The target is a thioredoxin family protein from Oceanispirochaeta.

Target sequence: MIKLTELNDNESLKAMEHGDFSEEILNSAPYVIVIMTQSWCPDWIAQRSVLATMTGRDDLKVYYLEYDKKEYRSDFTYFKETNFSNSLIPYLRYYKNGKFEIDNNFGSRRRINNWLKA

Starting minibinder sequence: EEEEELEELLKEAEEIIEKAKEEAKKKGEKIKSISVKLDVEDNVHDAIVRLELENGSYVFAFPDEDGNILYVEENLEITIINQ

Folding the sequences together gives this model.
């Protein structure tokens, strides 16, 4: 199964300061997905369900942040909406070799697999 | 041709719904509502069925690569529904 790693607070704060996630996160694997969401969201539960059924791979890291649980949730909401122009949850950003490629609000099994093949 | 692909996706979604209903019945899980999320952009054709249970939890059903239907409960318990 694809393993999910929670973003630590330091990385979330750095992203807000610099406008995107750090090189440490984005270069941690050839394929990186960062999921920004809130813990109560049914579509986030669906997204976890999809990822739980998918075979893990050493070249993919998936990070998540449930920012509704954080002291900085208002600042992070503002950051996501202004810097990434996205007001929906979950919000997924897909990076290849440290470079942003695509974003969306839900990654189906086929969509993620197709992105990994490209 | 694209309309035929959408029709096929809708037929797949209907089959997933029927199998998910059967599995919920076997488990004694009462369904409050059913919805379908379709992913059709960029030549991606995928369907995910959501069951909202009367107890307030969700179940998600969608195919694997072998054509089996995965029945995924909110606690991430996975049941494979063989075709």
């Amino acid at each position: 199964m694809i393993k999910l790693t929670e973003l630590n607070d330091n990385e979330s704060l750095k992203a807000m300061e610099h406008g995107d996630f750090s090189e440490e996160i984005l270069n941690s694997a050839p394929y990186v997905i960062v999921i920004m969401t809130q813990s109560w969201c049914p579509d986030w539960i669906a997204q976890r369900s999809v990822l739980a059924t998918m075979t893990g791979r050493d070249d993919l890291k998936v990070y998540y942040l449930e920012y509704d649980k954080k002291e900085y949730r208002s600042d992070f909401t503002y950051f996501k909406e202004t810097n990434f122009s996205n007001s929906l949850i979950p919000y997924l950003r897909y990076y290849k070799n440290g470079k942003f490629e695509i974003d969306n609000n839900f990654g189906s099994r086929r969509r993620i697999n197709n992105w990994l093949k490209a | 041709e694209e309309e035929e692909e959408l029709e096929e996706l809708l037929k797949e979604a209907e089959e997933i719904i029927e199998k998910a209903k059967e599995e919920a019945k076997k488990k004694g899980e009462k369904i409050k509502s059913i919805s379908v999320k379709l992913d059709v952009e960029d030549n991606v054709h995928d369907a995910i069925v959501r069951l909202e249970l009367e107890n307030g939890s969700y179940v998600f059903a969608f195919p694997d690569e072998d054509g089996n239907i995965l029945y995924v409960e909110e606690n991430l318990e996975i049941t494979i529904i063989n075709q």

All structures and changes in binding described here were computed predictions, not laboratory measurements.

## Round 1: V44I and E65K

With V44I and E65K, the predicted interface was likely worse than that of the parent, the starting design. On binder strand 2, I44 kept valine's packing against target R110 and R111 and also reached N114. Loop residue E65 had formed a salt bridge with target R109 and a hydrogen bond with N113; lysine made neither. Placing a positive charge beside an arginine was a plausible cause, though the two mutations were not separated.

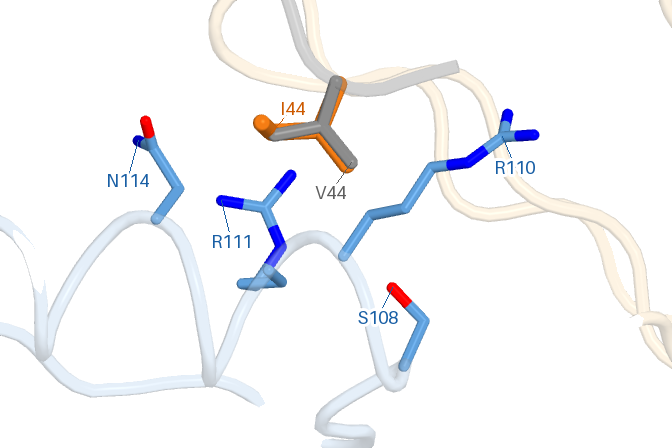
V44I near target R110, R111 and N114, with the old side chain gray, the new one orange and target residues blue. Dashes in these pictures mark polar contacts in a single prediction; the text follows the consensus of the predictions, so the two can differ.

## Round 2: E65Q and L76N

In the presence of E65Q and L76N, modelled binding appeared diminished. Neutral Q65 hydrogen-bonded to target R109 but lacked the salt bridge and the bond to N113. On strand 5, N76 still lay against target A52, offering a polar amide where leucine had matched alanine's methyl group. Either change could have contributed, and neither was kept.

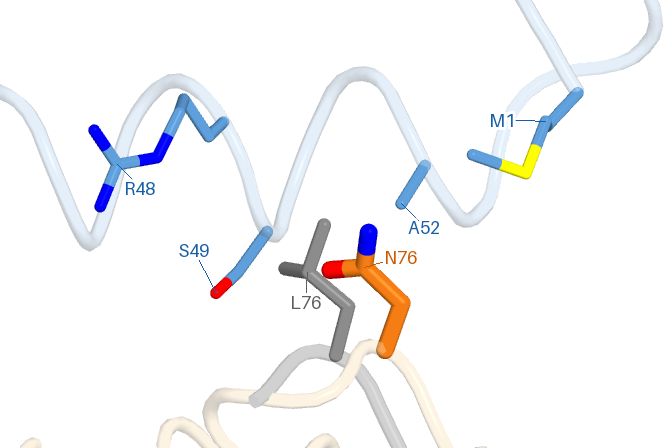
L76N beside target R48, S49 and A52.

## Round 3: F60L and E65L

After F60L and E65L, predicted binding was, tentatively, much reduced. In the parent, F60 on strand 3 rested against target helix residues I45, A46 and S49. The variant could not be placed reliably on the target, so its contacts were unknown. It had given up both an aromatic ring and a negative charge, and the two costs could not be told apart.

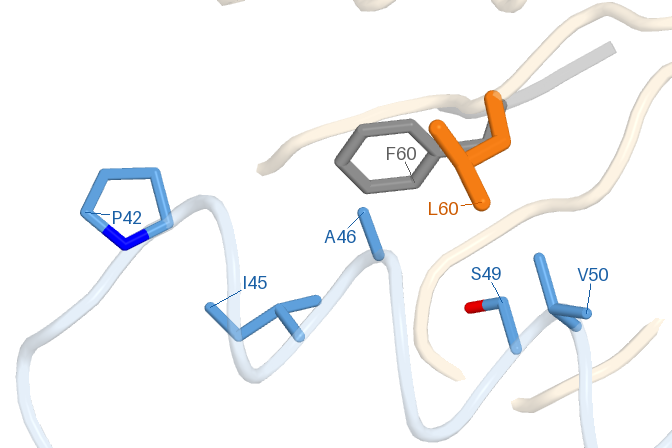
F60L with target I45, A46 and S49.

## Round 4: H45F and I48L

H45F and I48L, both on binder strand 2, were expected to raise affinity, and this variant became the parent. F45 retained histidine's backbone hydrogen bond to target R110, so its contacts showed no obvious advantage. L48 kept the packing against target F106 and added A46. Leucine branches farther from the backbone than isoleucine and may have fitted this nonpolar patch better, but the gain belonged to the pair.

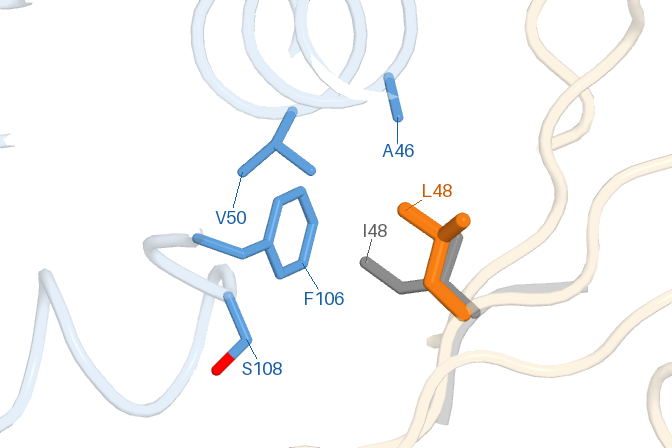
I48L near target A46, V50 and F106.

## Round 5: E41Y

For the E41Y variant, binding was expected to be weaker than the parent's. On strand 1, E41 had hydrogen-bonded to target R111 through its own backbone. Tyrosine packed against target R110 and R111 and bonded to the R111 backbone, but binder E12 and D42 lost their salt bridges to these arginines, and V44 lost contact with R111. The bulky ring seemed to disrupt more than it added.

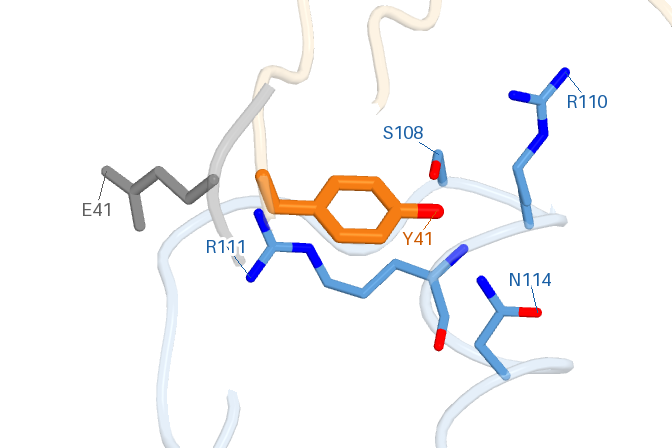
E41Y beside target R110 and R111.

## Round 6: L48F

The computed interface for L48F was likely poorer than the parent's, so leucine stayed. Phenylalanine touched target V50 as well as A46 and F106. Elsewhere, however, binder D39 lost its hydrogen bond and packing with target S108, and binder D46 lost its bond to the R110 backbone. The larger ring may have shifted the sheet enough to spoil these bonds, which depend on close geometry.

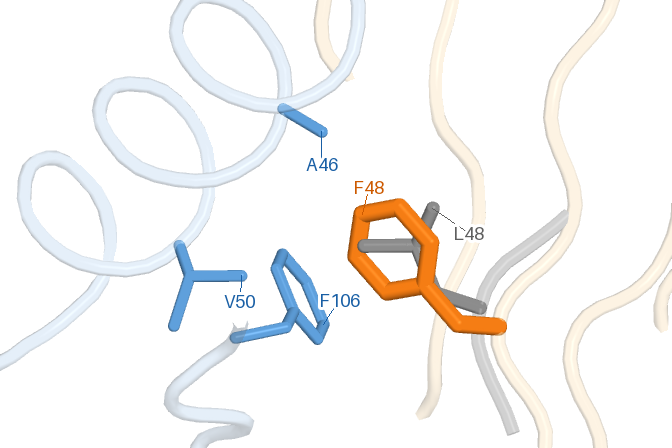
L48F with target A46, V50 and F106.

## Round 7: E65I

With E65I present, predicted binding appeared sharply diminished. Isoleucine only grazed target R109, leaving no salt bridge and no hydrogen bond to N113. Binder F62 also came away from R109, although the P63 backbone gained a bond to it. This single mutation suggested that a hydrophobic side chain was a poor partner for this charged, polar part of the target.

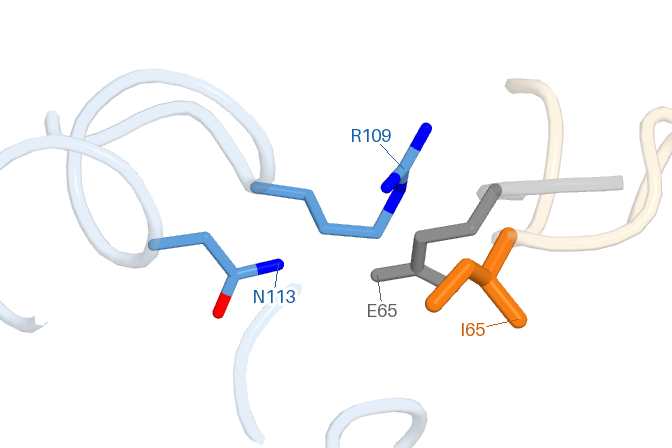
E65I near target R109 and N113.

## Round 8: F60Y

Modelled binding after F60Y was, tentatively, far lower. Tyrosine preserved the packing against target I45, A46 and S49 and added a hydrogen bond to the P42 backbone, so the contacts did not explain the drop. One possibility was that the site had little room for an extra hydroxyl, or that the new bond failed to repay its removal from water.

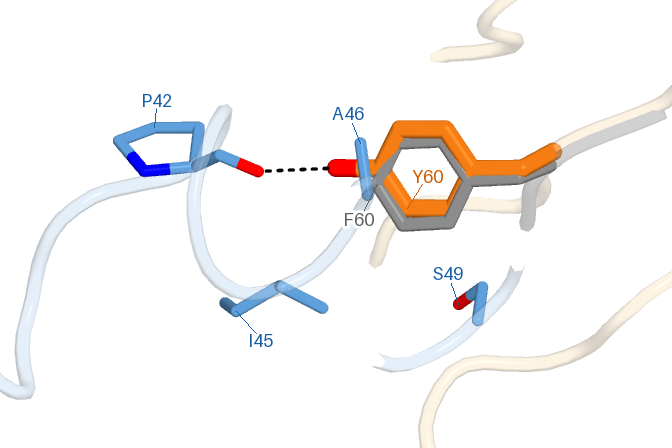
F60Y among target P42, I45, A46 and S49.

## Round 9: V44K and F60Y

V44K and F60Y together were expected to lower affinity greatly. Y60 made the same contacts as in round 8. K44 packed against target R110 and bonded to it through the binder backbone, but lost valine's contact with R111. Binder E41 gained a salt bridge to R111, while E12 lost its bridge to R110 and D39 released target S108. Lysine probably sat poorly among arginines, but F60Y alone had already produced a large predicted loss.

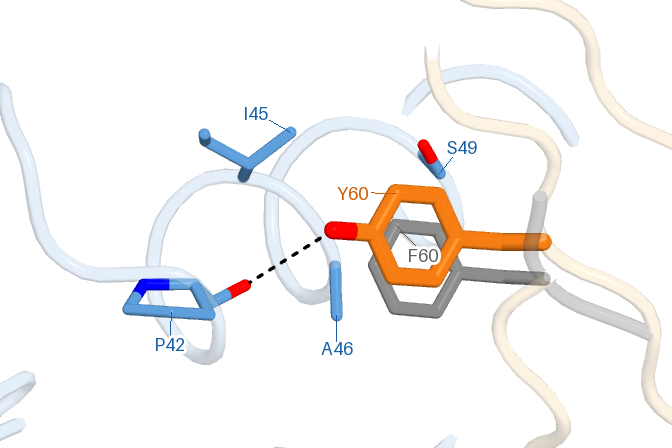
F60Y in the V44K variant, with target P42, I45, A46 and S49.

## Round 10: F60Y and L76Y

For the variant carrying F60Y and L76Y, the expectation was much weaker binding than the parent's. Y60 again bonded to the target P42 backbone but no longer touched S49. Y76 lay against target R48 and S49 instead of A52. Farther off, binder E65 lost its links to target R109 and N113, among other shifts. The second tyrosine did not rescue the first, and the round 4 design remained the parent.

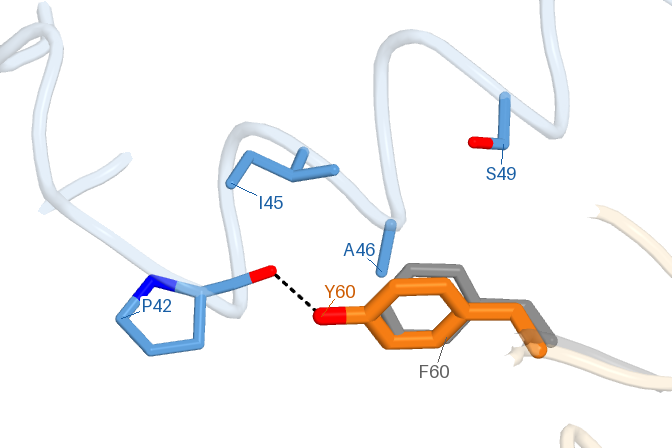
F60Y in the L76Y variant, with target P42, I45, A46 and S49.

## Round 11: P63T

The predicted interface for P63T was likely better than the parent's, and the mutation was carried forward. On strand 3, proline had only brushed target R109 and R110. Threonine hydrogen-bonded to both and also bonded to R109 through its backbone, as did neighbouring D64. Binder V44 reached target N114, while F62 lost its packing and E65 its salt bridge with R109. Threonine supplies a hydroxyl and a backbone NH that proline lacks, and the new bonds apparently outweighed the losses.

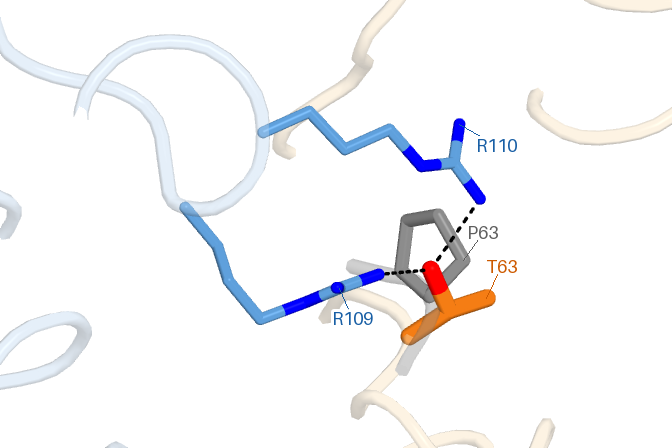
P63T beside target R109 and R110.

## Round 12: F45V

In the presence of F45V, computed binding appeared greatly diminished. F45 had made a backbone hydrogen bond to target R110, whereas valine held no consistent contact. Binder E12, K37 and D39 lost contacts with target R110, F106 and S108, respectively, although binder E41 and E65 gained salt bridges. Because the original bond came from the backbone, the side chain probably acted indirectly, perhaps by holding strand 2 in position.

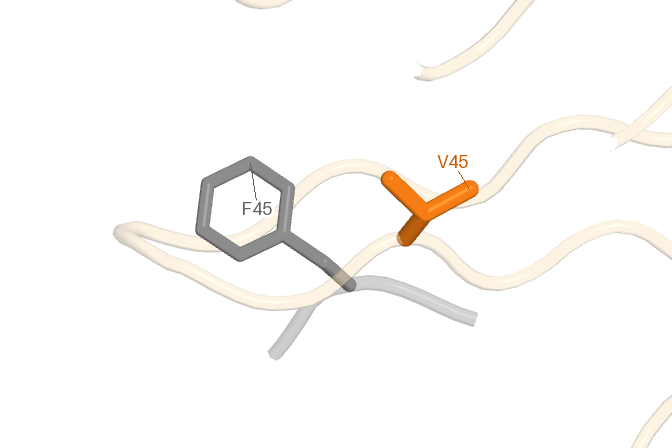
F45V, with no target residue close enough to be drawn.

## Round 13: E41G and E65D

After E41G and E65D, predicted binding was tentatively improved, and both entered the parent. G41 kept the backbone hydrogen bond to target R111, which needed no side chain. E65 had been only loosely touching target R109 and N113 since round 11; the shorter D65 restored the salt bridge and hydrogen bond. Binder D39 also gained a bond to the target S108 backbone. Aspartate may have placed its charge better, but neither mutation was tested alone.

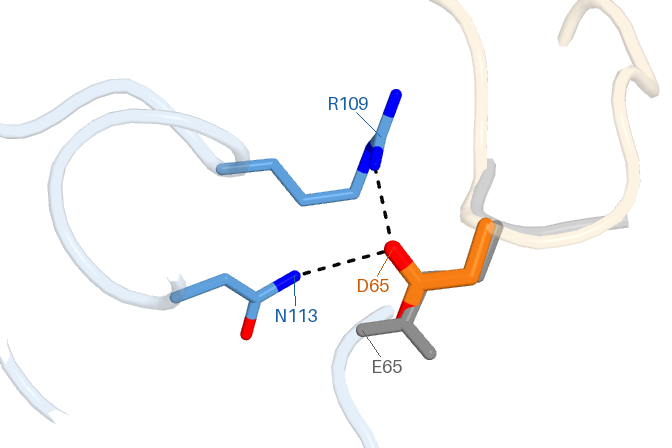
E65D with target R109 and N113.

## Round 14: D39Q and F62M

D39Q and F62M in the binder were expected to cut affinity substantially. On strand 1, D39 had hydrogen-bonded to target S108 and formed a salt bridge with R111. Glutamine bonded to the backbones of target F106 and S108 but lost R111, as did binder G41. On strand 3, M62 covered target S49, V50 and T53, as phenylalanine had. The contacts pointed toward the missing charge, without excluding a cost from losing the ring.

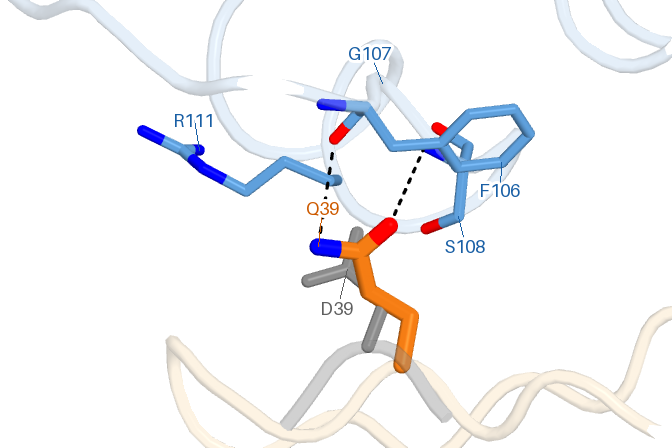
D39Q near target F106, S108 and R111.

## Round 15: F60W and D64T

For the F60W and D64T variant, binding was predicted to be far weaker than the parent's. Tryptophan touched only target A46, giving up I45 and S49, which suggested that the larger ring could not settle against the helix. Also on strand 3, T64 lost the backbone hydrogen bond that D64 had made to target R109. Either loss could have mattered.

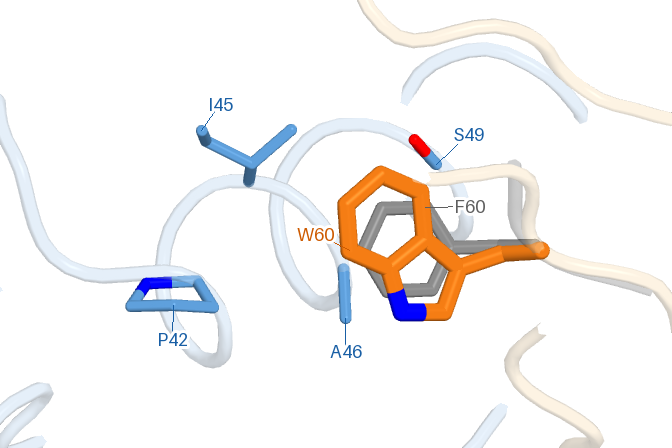
F60W beside target I45, A46 and S49.

## Round 16: D46N

The modelled interface for D46N was likely much worse than the parent's. On strand 2, D46 had hydrogen-bonded to target S108 and the backbones of R109 and R110, and formed a salt bridge with R110. Asparagine kept only the packing, and binder D39, V44 and T63 lost contacts too. Since the two residues are nearly the same size, this site probably needed the carboxylate, which is charged and accepts hydrogen bonds at both oxygens.

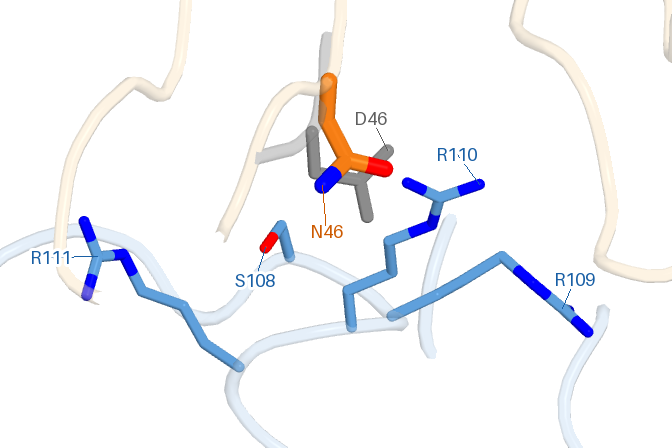
D46N among target S108, R109, R110 and R111.

## Round 17: K37R and D65E

With K37R and D65E present, predicted binding appeared about unchanged, and the parent was retained. On strand 1, R37 reproduced lysine's salt bridge with target D43 and its packing against F106. E65 lost aspartate's bonds to target R109 and N113, and binder D39 lost its bond to the S108 backbone. Either arginine compensated, or these bonds mattered little in this background.

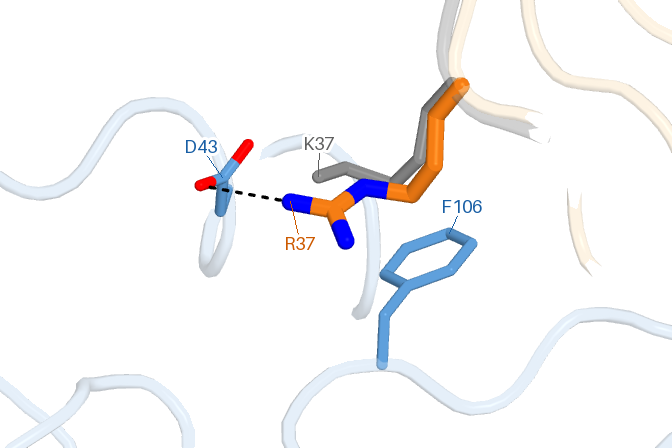
K37R near target D43 and F106.

## The final design and the target's preferences

The best design came from round 13. It carried E41G, H45F, I48L, P63T and E65D, had a confidently modelled interface, and was predicted to bind far better than the starting design.

Final sequence: EEEEELEELLKEAEEIIEKAKEEAKKKGEKIKSISVKLDVGDNVFDALVRLELENGSYVFAFTDDDGNILYVEENLEITIINQ

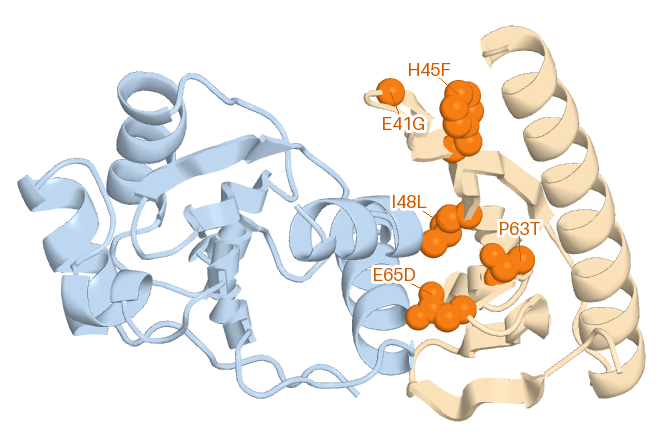
The final complex, with the target pale blue, the binder pale orange and side chains that differ from the start as orange spheres.

The predictions favored a binder sheet with an acidic, polar region beside a hydrophobic one. Facing target S108 to R111, they favored aspartate at binder position 46 and probably 39, supported by salt bridges from E12 and D42 and hydrogen bonds from T63. An acid suited position 65, glycine sufficed at 41, and either lysine or arginine at 37 paired with target D43.

Against the target helix from P42 to T53, they favored nonpolar side chains of closely matched size, especially binder F60 and L48, with F62 and L76 extending the packing. Binder F45 seemed to support the interface indirectly. The predictions argued against neutralizing the binder's interface aspartates, placing a hydrophobic or positive residue at 65, using valine at 45, replacing F60, or adding aromatic bulk at 41 or 48, even where the new side chain made extra contacts.